# Reshaping a minibinder's interface with an ArsR-type protein

The target is an HTH arsR-type domain-containing protein from Micrococcaceae, or possibly one domain of it: MSTSILMNRTRSQILRFLIRSGPSTPGVLASGLQASRATVRRHLLVLESAGYIQALADERYSAHASLVECHLIDLAAQYSVQIPPTTALPLVQD

The starting design is a minibinder of 86 residues: NEEEEEELEELAEMLLELAEEALEALLSSKGGSGQEVFDEVMKRFMKLMLKLLKKSSGSSDKVIEKVLEALEKFMEIYETFMDLFQ

The predicted pose of the binder on its target:
């Protein structure tokens, strides 16, 4: 696995914010994470397309914590048996 | 219950300690053994994370948040490792 959607600092921080604070808008997320709205929106698109978050009718996003947990289990199970080749885990910072 | 939550929080703290152990091992490593040390610590980290998540009730948002925090710290250490060895 070259890149996991969950192994990105900004996406992880967005998920943690949503789990901790509840559904939030891109503006609230940008302010809370001290990141640009463009960066937040880009990562929200990735998280939503993967199913980790859901857009609500009022432009807030809510995290699917149980689905996040399931995918973390899959990630942990994969890496606990087999480490990817020396091709590094890509850590993407925005 | 509070006892299970406290145990899970202790496991999450152990994840953070493993991440710090990885950094110490990499910094004390000389030459090419650093990658092997990192791979072993990564395996130990992921096994502990799996154990913690399987003990979760699946409704423990606090545990999920702490696991994500530990993973973030591990990714920071991995990035530091790549900078030192590239």
């Amino acid at each position: 696995m070259s890149t996991s959607i969950l192994m990105n600092r900004t996406r992880s921080q967005i998920l943690r914010f949503l789990i901790r604070s509840g559904p939030s808008t891109p503006g609230v997320l940008a302010s809370g994470l001290q990141a640009s709205r463009a960066t937040v929106r880009r990562h929200l698109l990735v998280l939503e397309s993967a199913g980790y978050i859901q857009a609500l009718a009022d432009e807030r996003y809510s995290a699917h914590a149980s689905l996040v947990e399931c995918h973390l289990i899959d990630l942990a199970a994969q890496y606990s048996v087999q480490i990817p080749p020396t091709t590094a885990l890509p850590l993407v910072q925005d | 219950n509070e006892e299970e939550e406290e145990e899970l929080e202790e496991l999450a703290e152990m994840l953070l300690e493993l991440a710090e152990e990885a950094l110490e091992a990499l910094l004390s490593s000389k030459g090419g053994s650093g990658q092997e040390v990192f791979d072993e610590v990564m395996k130990r980290f992921m096994k502990l994370m799996l154990k913690l998540l399987k003990k979760s009730s699946g409704s423990s948002d606090k545990v999920i948040e702490k696991v994500l925090e530990a993973l973030e710290k591990f990714m920071e250490i991995y990035e530091t490792f790549m900078d030192l060895f590239q």

All structures and effects on binding described here are predicted by a model, not measured in a laboratory.

Two binder helices cover the site. Helix 2 lays methionines and leucines along a largely nonpolar strip that includes target L72, I73, A76 and Y79. Helix 3 brings glutamates to target R9, R16 and R20, with nonpolar side chains alongside.

## 1. L68M + E72S

This variant is predicted to be neutral, so the starting design stays. On helix 3, M68 keeps leucine's contacts with target R16 and L72, trading target V68 for S12 and L15. Binder S72 gives up a hydrogen bond to target S12 and a salt bridge to R16. Either these matter little or the new packing compensates.

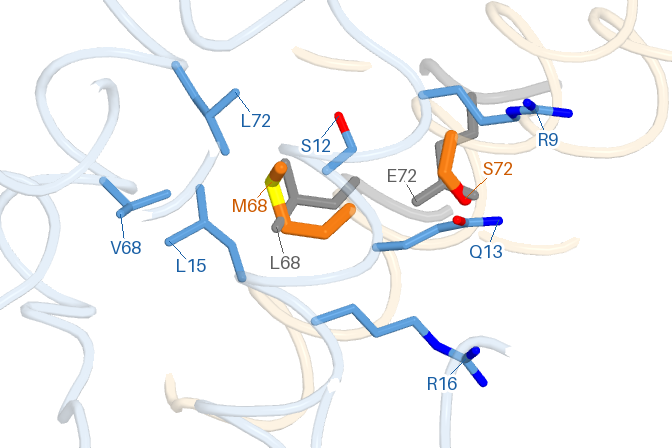
L68M + E72S near target S12, L15, R16 and L72, with old side chains gray, new ones orange and target residues blue. In every panel, a dashed line is a polar contact in that particular model; some don't hold up in repeat predictions, and the text doesn't count them.

## 2. M46V + D61I

The pair ranks lower than the starting design and cannot be placed reliably on the target. Binder M46 originally reaches target A76, Y79 and S80, while binder D61 meets target I19. Valine is shorter than methionine and less suited to helices, which may contribute.

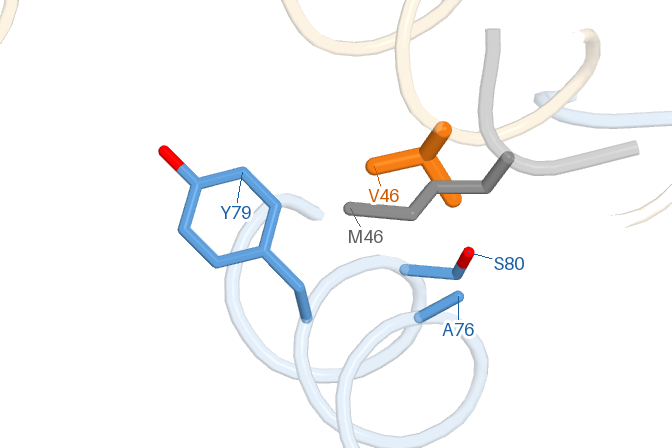
M46V beside target A76, Y79 and S80.

## 3. K43L + L71R

These changes are expected to hurt badly, and no dependable binding arrangement emerges. Binder K43 originally rests against target I83, and L71 on helix 3 grazes target L6, M7, L72 and L75. Arginine there would put a charge in oily surroundings, a plausible cause.

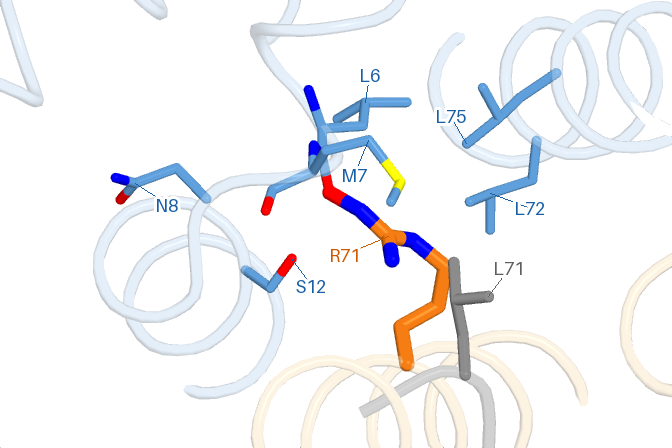
L71R among target L6, M7, L72 and L75.

## 4. L68P + E72A

This variant is predicted to be strongly deleterious, with its placement uncertain. Proline lacks the backbone hydrogen that helices rely on, so it probably distorts helix 3 where L68 meets target R16, V68 and L72. Alanine also cannot keep binder E72's polar bonds.

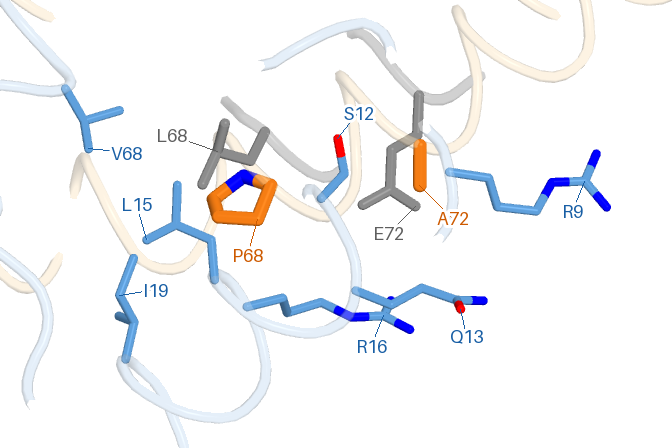
L68P + E72A facing target S12, R16 and V68.

## 5. M49G + L50N

The result ranks far lower than the starting design and yields no trustworthy complex. Both original helix 2 residues cover target A76, with L50 also reaching target I73 and A77. Glycine and asparagine remove nonpolar surface and may loosen the helix too.

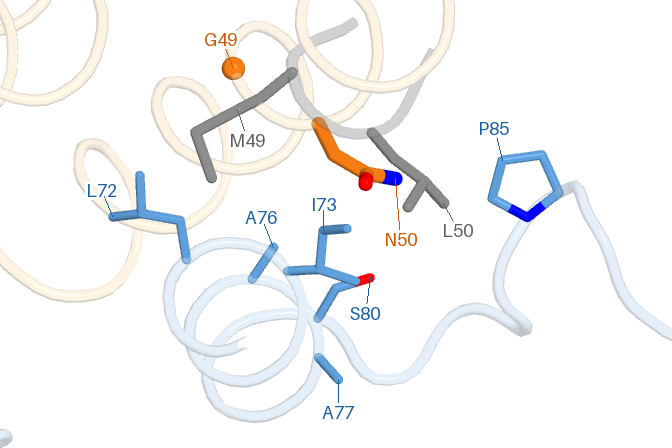
M49G + L50N opposite target I73, A76 and A77.

## 6. G58L + L68D

Together these are expected to hurt greatly, leaving the binder's position unresolved. Loop residue G58 only brushes target E69, whereas binder L68 sits against target V68, L72 and R16. Burying aspartate there probably costs more than the nearby arginine can repay.

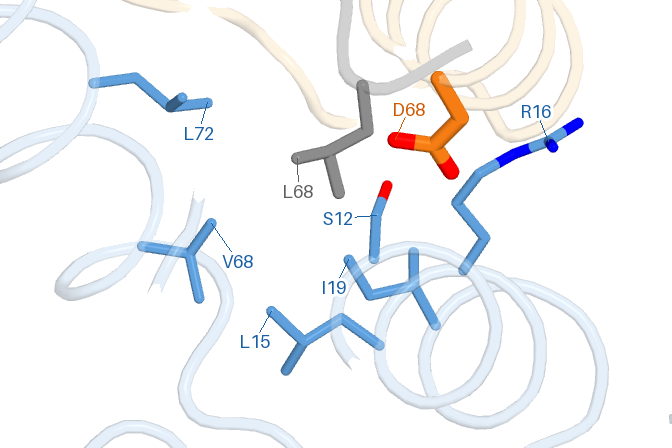
L68D, overlaid on the earlier design's pose, near target R16, V68 and L72.

## 7. M42R + M82K

This variant is predicted to be beneficial and becomes the best design so far, carrying both changes forward. On helix 2, M42 lies against target Y79 and I83. Arginine keeps the I83 contact and donates a hydrogen bond to the Y79 backbone. Binder position 82 has no stable contact before or after, so R42 is the likelier contributor, though it is not tested alone.

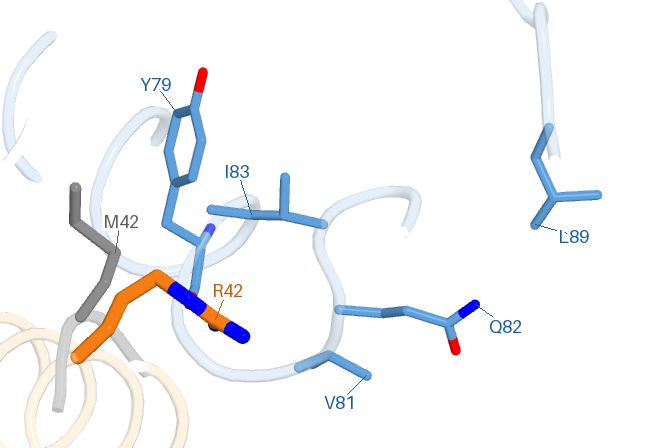
M42R beside target Y79 and I83.

## 8. L23Q + S59G

The pair ranks about level with the best design so far and is not kept. Position 23 on helix 1 makes no lasting target contact. Glycine removes the hydrogen bonds from binder loop residue S59 to target E69, suggesting that these particular bonds are dispensable.

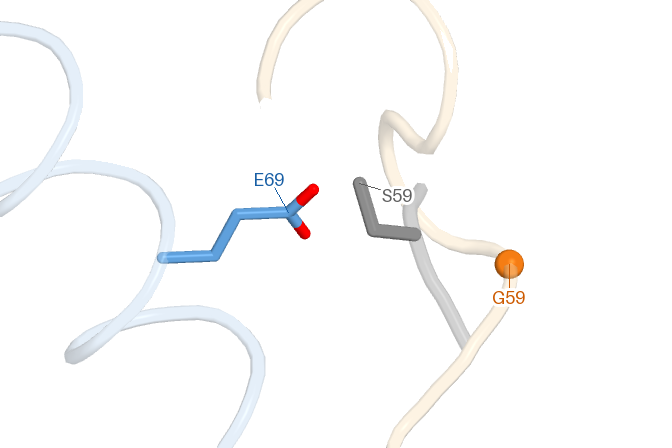
S59G next to target E69.

## 9. M49D + L53N

A strongly deleterious effect is predicted, with no reliable docked structure. Binder M49 and L53 together cover target L72, I73 and A76. Aspartate and asparagine prefer water or polar partners, which those side chains do not offer, so the strip probably loses its cover.

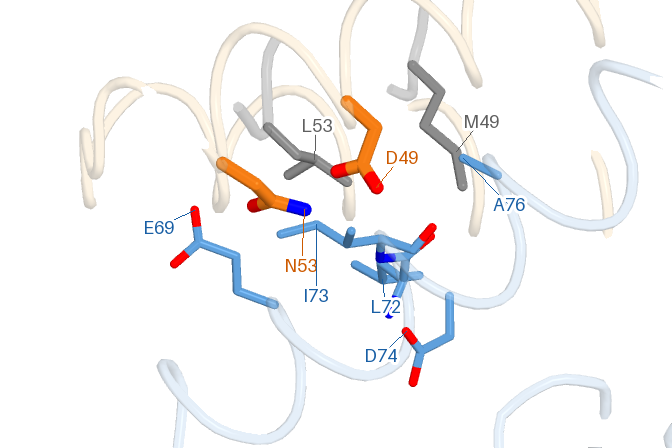
M49D + L53N, overlaid on the earlier design's pose, near target L72, I73 and A76.

## 10. L53A + E65F

This combination ranks far lower, and its fit to the target is uncertain. Alanine is probably too short to replace binder L53 against target L72 and I73. On helix 3, phenylalanine cannot reproduce E65's salt bridges to target R16 and R20. Either loss could be responsible.

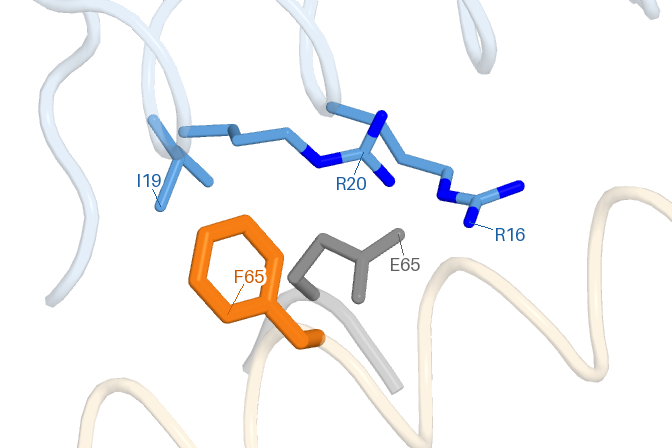
E65F near target R16, I19 and R20.

## 11. M46Y + L53H

The two changes are expected to hurt severely. The binder shifts: Y46 meets target S80 and I83, leaving methionine's partners A76 and Y79, and H53 loses leucine's close fit against target L72 and I73. Binder R42's hydrogen bond also disappears. The rigid rings may fit this strip poorly.

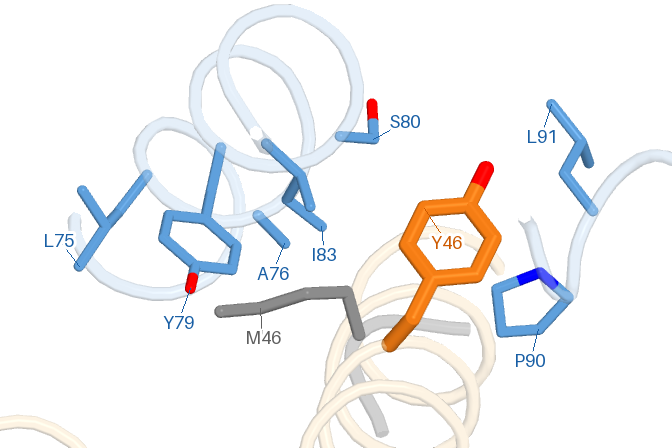
M46Y with target A76, Y79, S80 and I83.

## 12. I64L + L71F

This variant ranks higher, and both changes join the best design so far. On helix 3, L64 retains isoleucine's contacts with target A65 and E69 and adds I19. Where L71 only skims target L72, F71 nestles against target L6, M7, S12, L72 and L75. The larger ring appears to fill an underused, mostly nonpolar space, although either change may supply the gain.

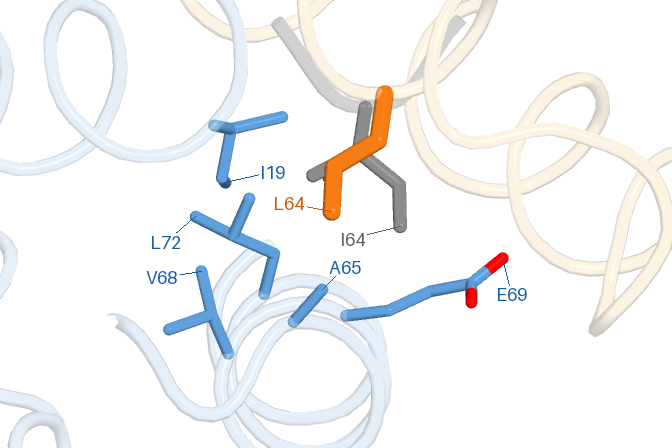
I64L among target I19, A65 and E69.

## 13. L50R + L53Q

The pair is predicted to be highly deleterious. Binder R50 loses leucine's hold on target I73, A76 and A77, while Q53 leaves target L72 and only grazes I73 and A77. The binder moves, and its M46 loses target L75 and A76. Again, polar side chains seem ill matched to this strip.

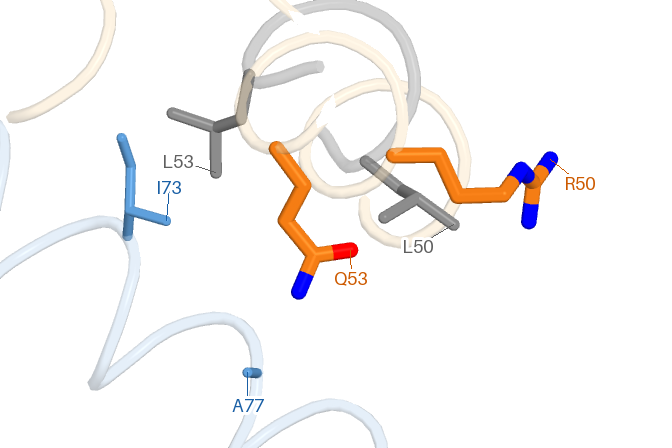
L50R + L53Q near target I73 and A77, with the old binder overlaid on the new pose.

## 14. S56N + E72D

These changes are expected to help, and both are carried forward. At the end of helix 2, N56 hydrogen-bonds to target E69, which serine hardly reaches, and the backbone of binder G58 bonds to it too. On helix 3, the shorter D72 keeps glutamate's hydrogen bond to target Q13 but switches its salt bridge from target R16 to R9. Better-placed polar groups at either site could explain the gain.

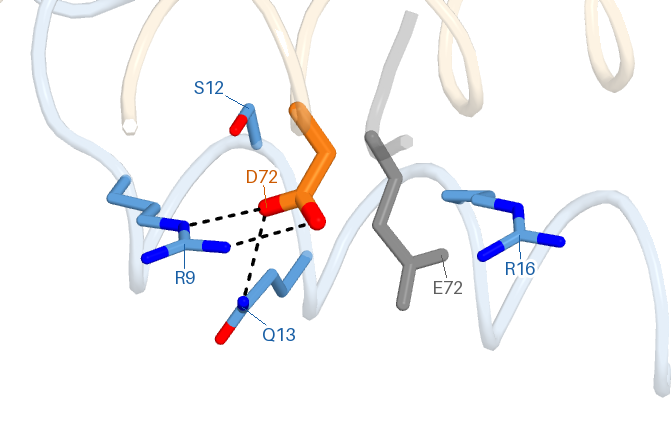
E72D with target R9, Q13 and R16.

## 15. D39Y + E69K

The variant ranks lower than the best design so far. Binder position 39 makes no stable contact with either side chain. Binder E69, however, forms a salt bridge with target R16, and lysine puts a positive charge there instead, probably causing repulsion. The hydrogen bonds from binder R42 and N56 are also lost.

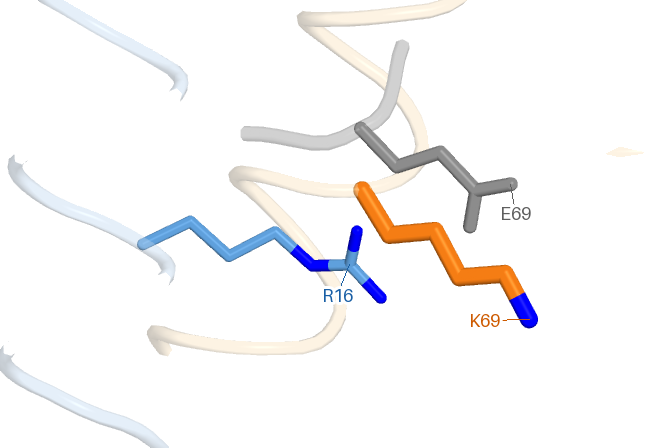
E69K beside target R16.

## 16. K43R + M49Q

This pair is expected to hurt considerably, and no convincing complex forms. Binder K43 has no steady partner at this stage, and arginine preserves its charge. Suspicion therefore falls on Q49, a polar amide replacing the methionine that covers target A76.

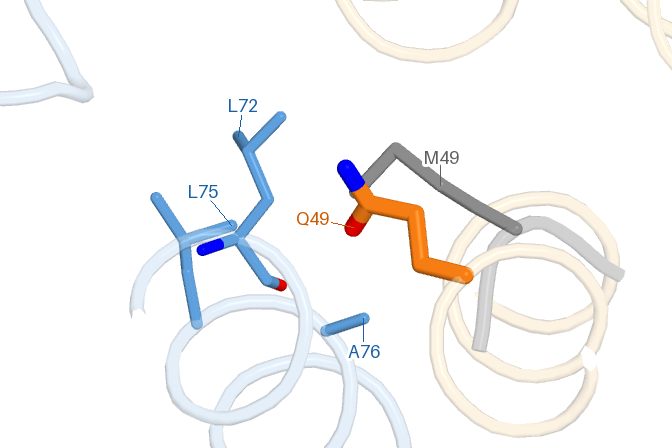
M49Q, overlaid on the earlier design's pose, near target L72, L75 and A76.

## 17. L53M + E76W

The predicted effect is deleterious. Binder M53 keeps leucine's contacts with target E69, L72 and I73. On helix 3, W76 still touches target R9 but cannot form glutamate's salt bridge, and binder Y78 loses target M7. The missing charge pair is a plausible cause, though methionine may also fit less well.

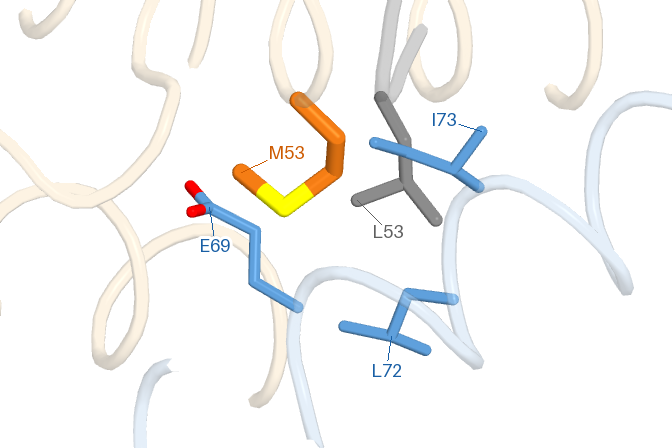
L53M against target E69, L72 and I73.

## 18. D39R + L50P

This variant ranks much lower. Binder position 39 still has no stable partner, while P50 keeps target I73 and A76 but loses A77. The binder shifts, giving up R42's hydrogen bond and part of M46's packing, probably because proline distorts helix 2.

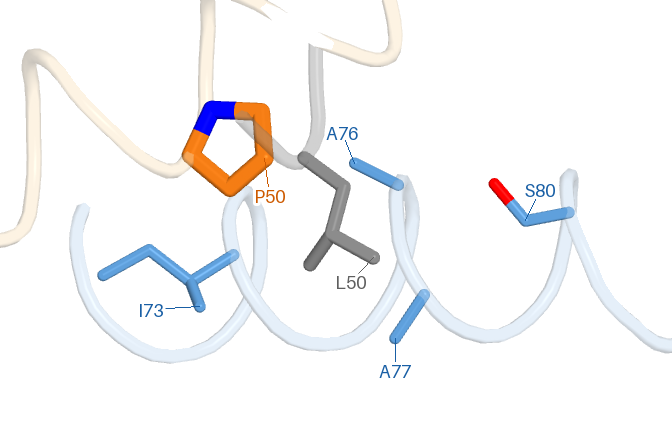
L50P opposite target I73, A76 and A77.

## What the target wants from a binder

The best design overall is variant 14, which carries M42R + S56N + I64L + L71F + E72D + M82K. It ranks far higher than the start, and its interface is predicted with confidence.

Its sequence is: NEEEEEELEELAEMLLELAEEALEALLSSKGGSGQEVFDEVRKRFMKLMLKLLKKNSGSSDKVLEKVLEAFDKFMEIYETFKDLFQ

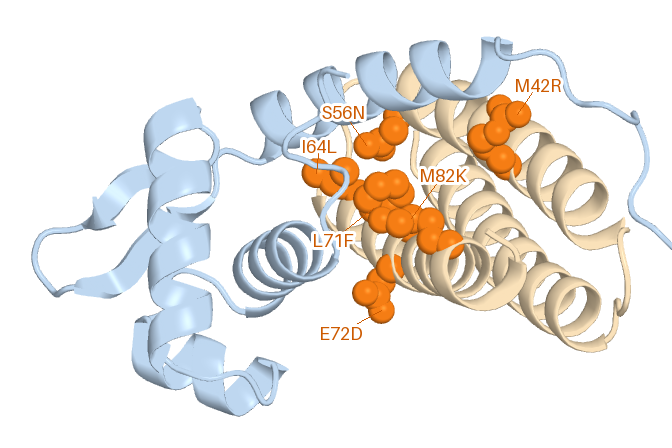
The final complex, with the target pale blue, the binder pale orange and side chains that differ from the start as orange spheres.

The predictions favor a nonpolar core. Binder M46, M49, L50 and L53 cover the target strip from L72 to S80. On helix 3, they favor leucine at 64, leucine or perhaps methionine at 68, and phenylalanine at 71, facing target L6, M7 and L75.

Around that core, they favor acidic binder residues at 65 and 69 for target R16, and at 72 and 76 for target R9. Hydrogen-bond donors suit binder positions 42 and 56, reaching the backbone of target Y79 and target E69 respectively.

Because the changes come in pairs, these individual preferences remain inferences. The predictions argue against polar or charged side chains in the core, shortened side chains or rings along helix 2's nonpolar face, a positive charge beside target R16, and proline within either contact helix.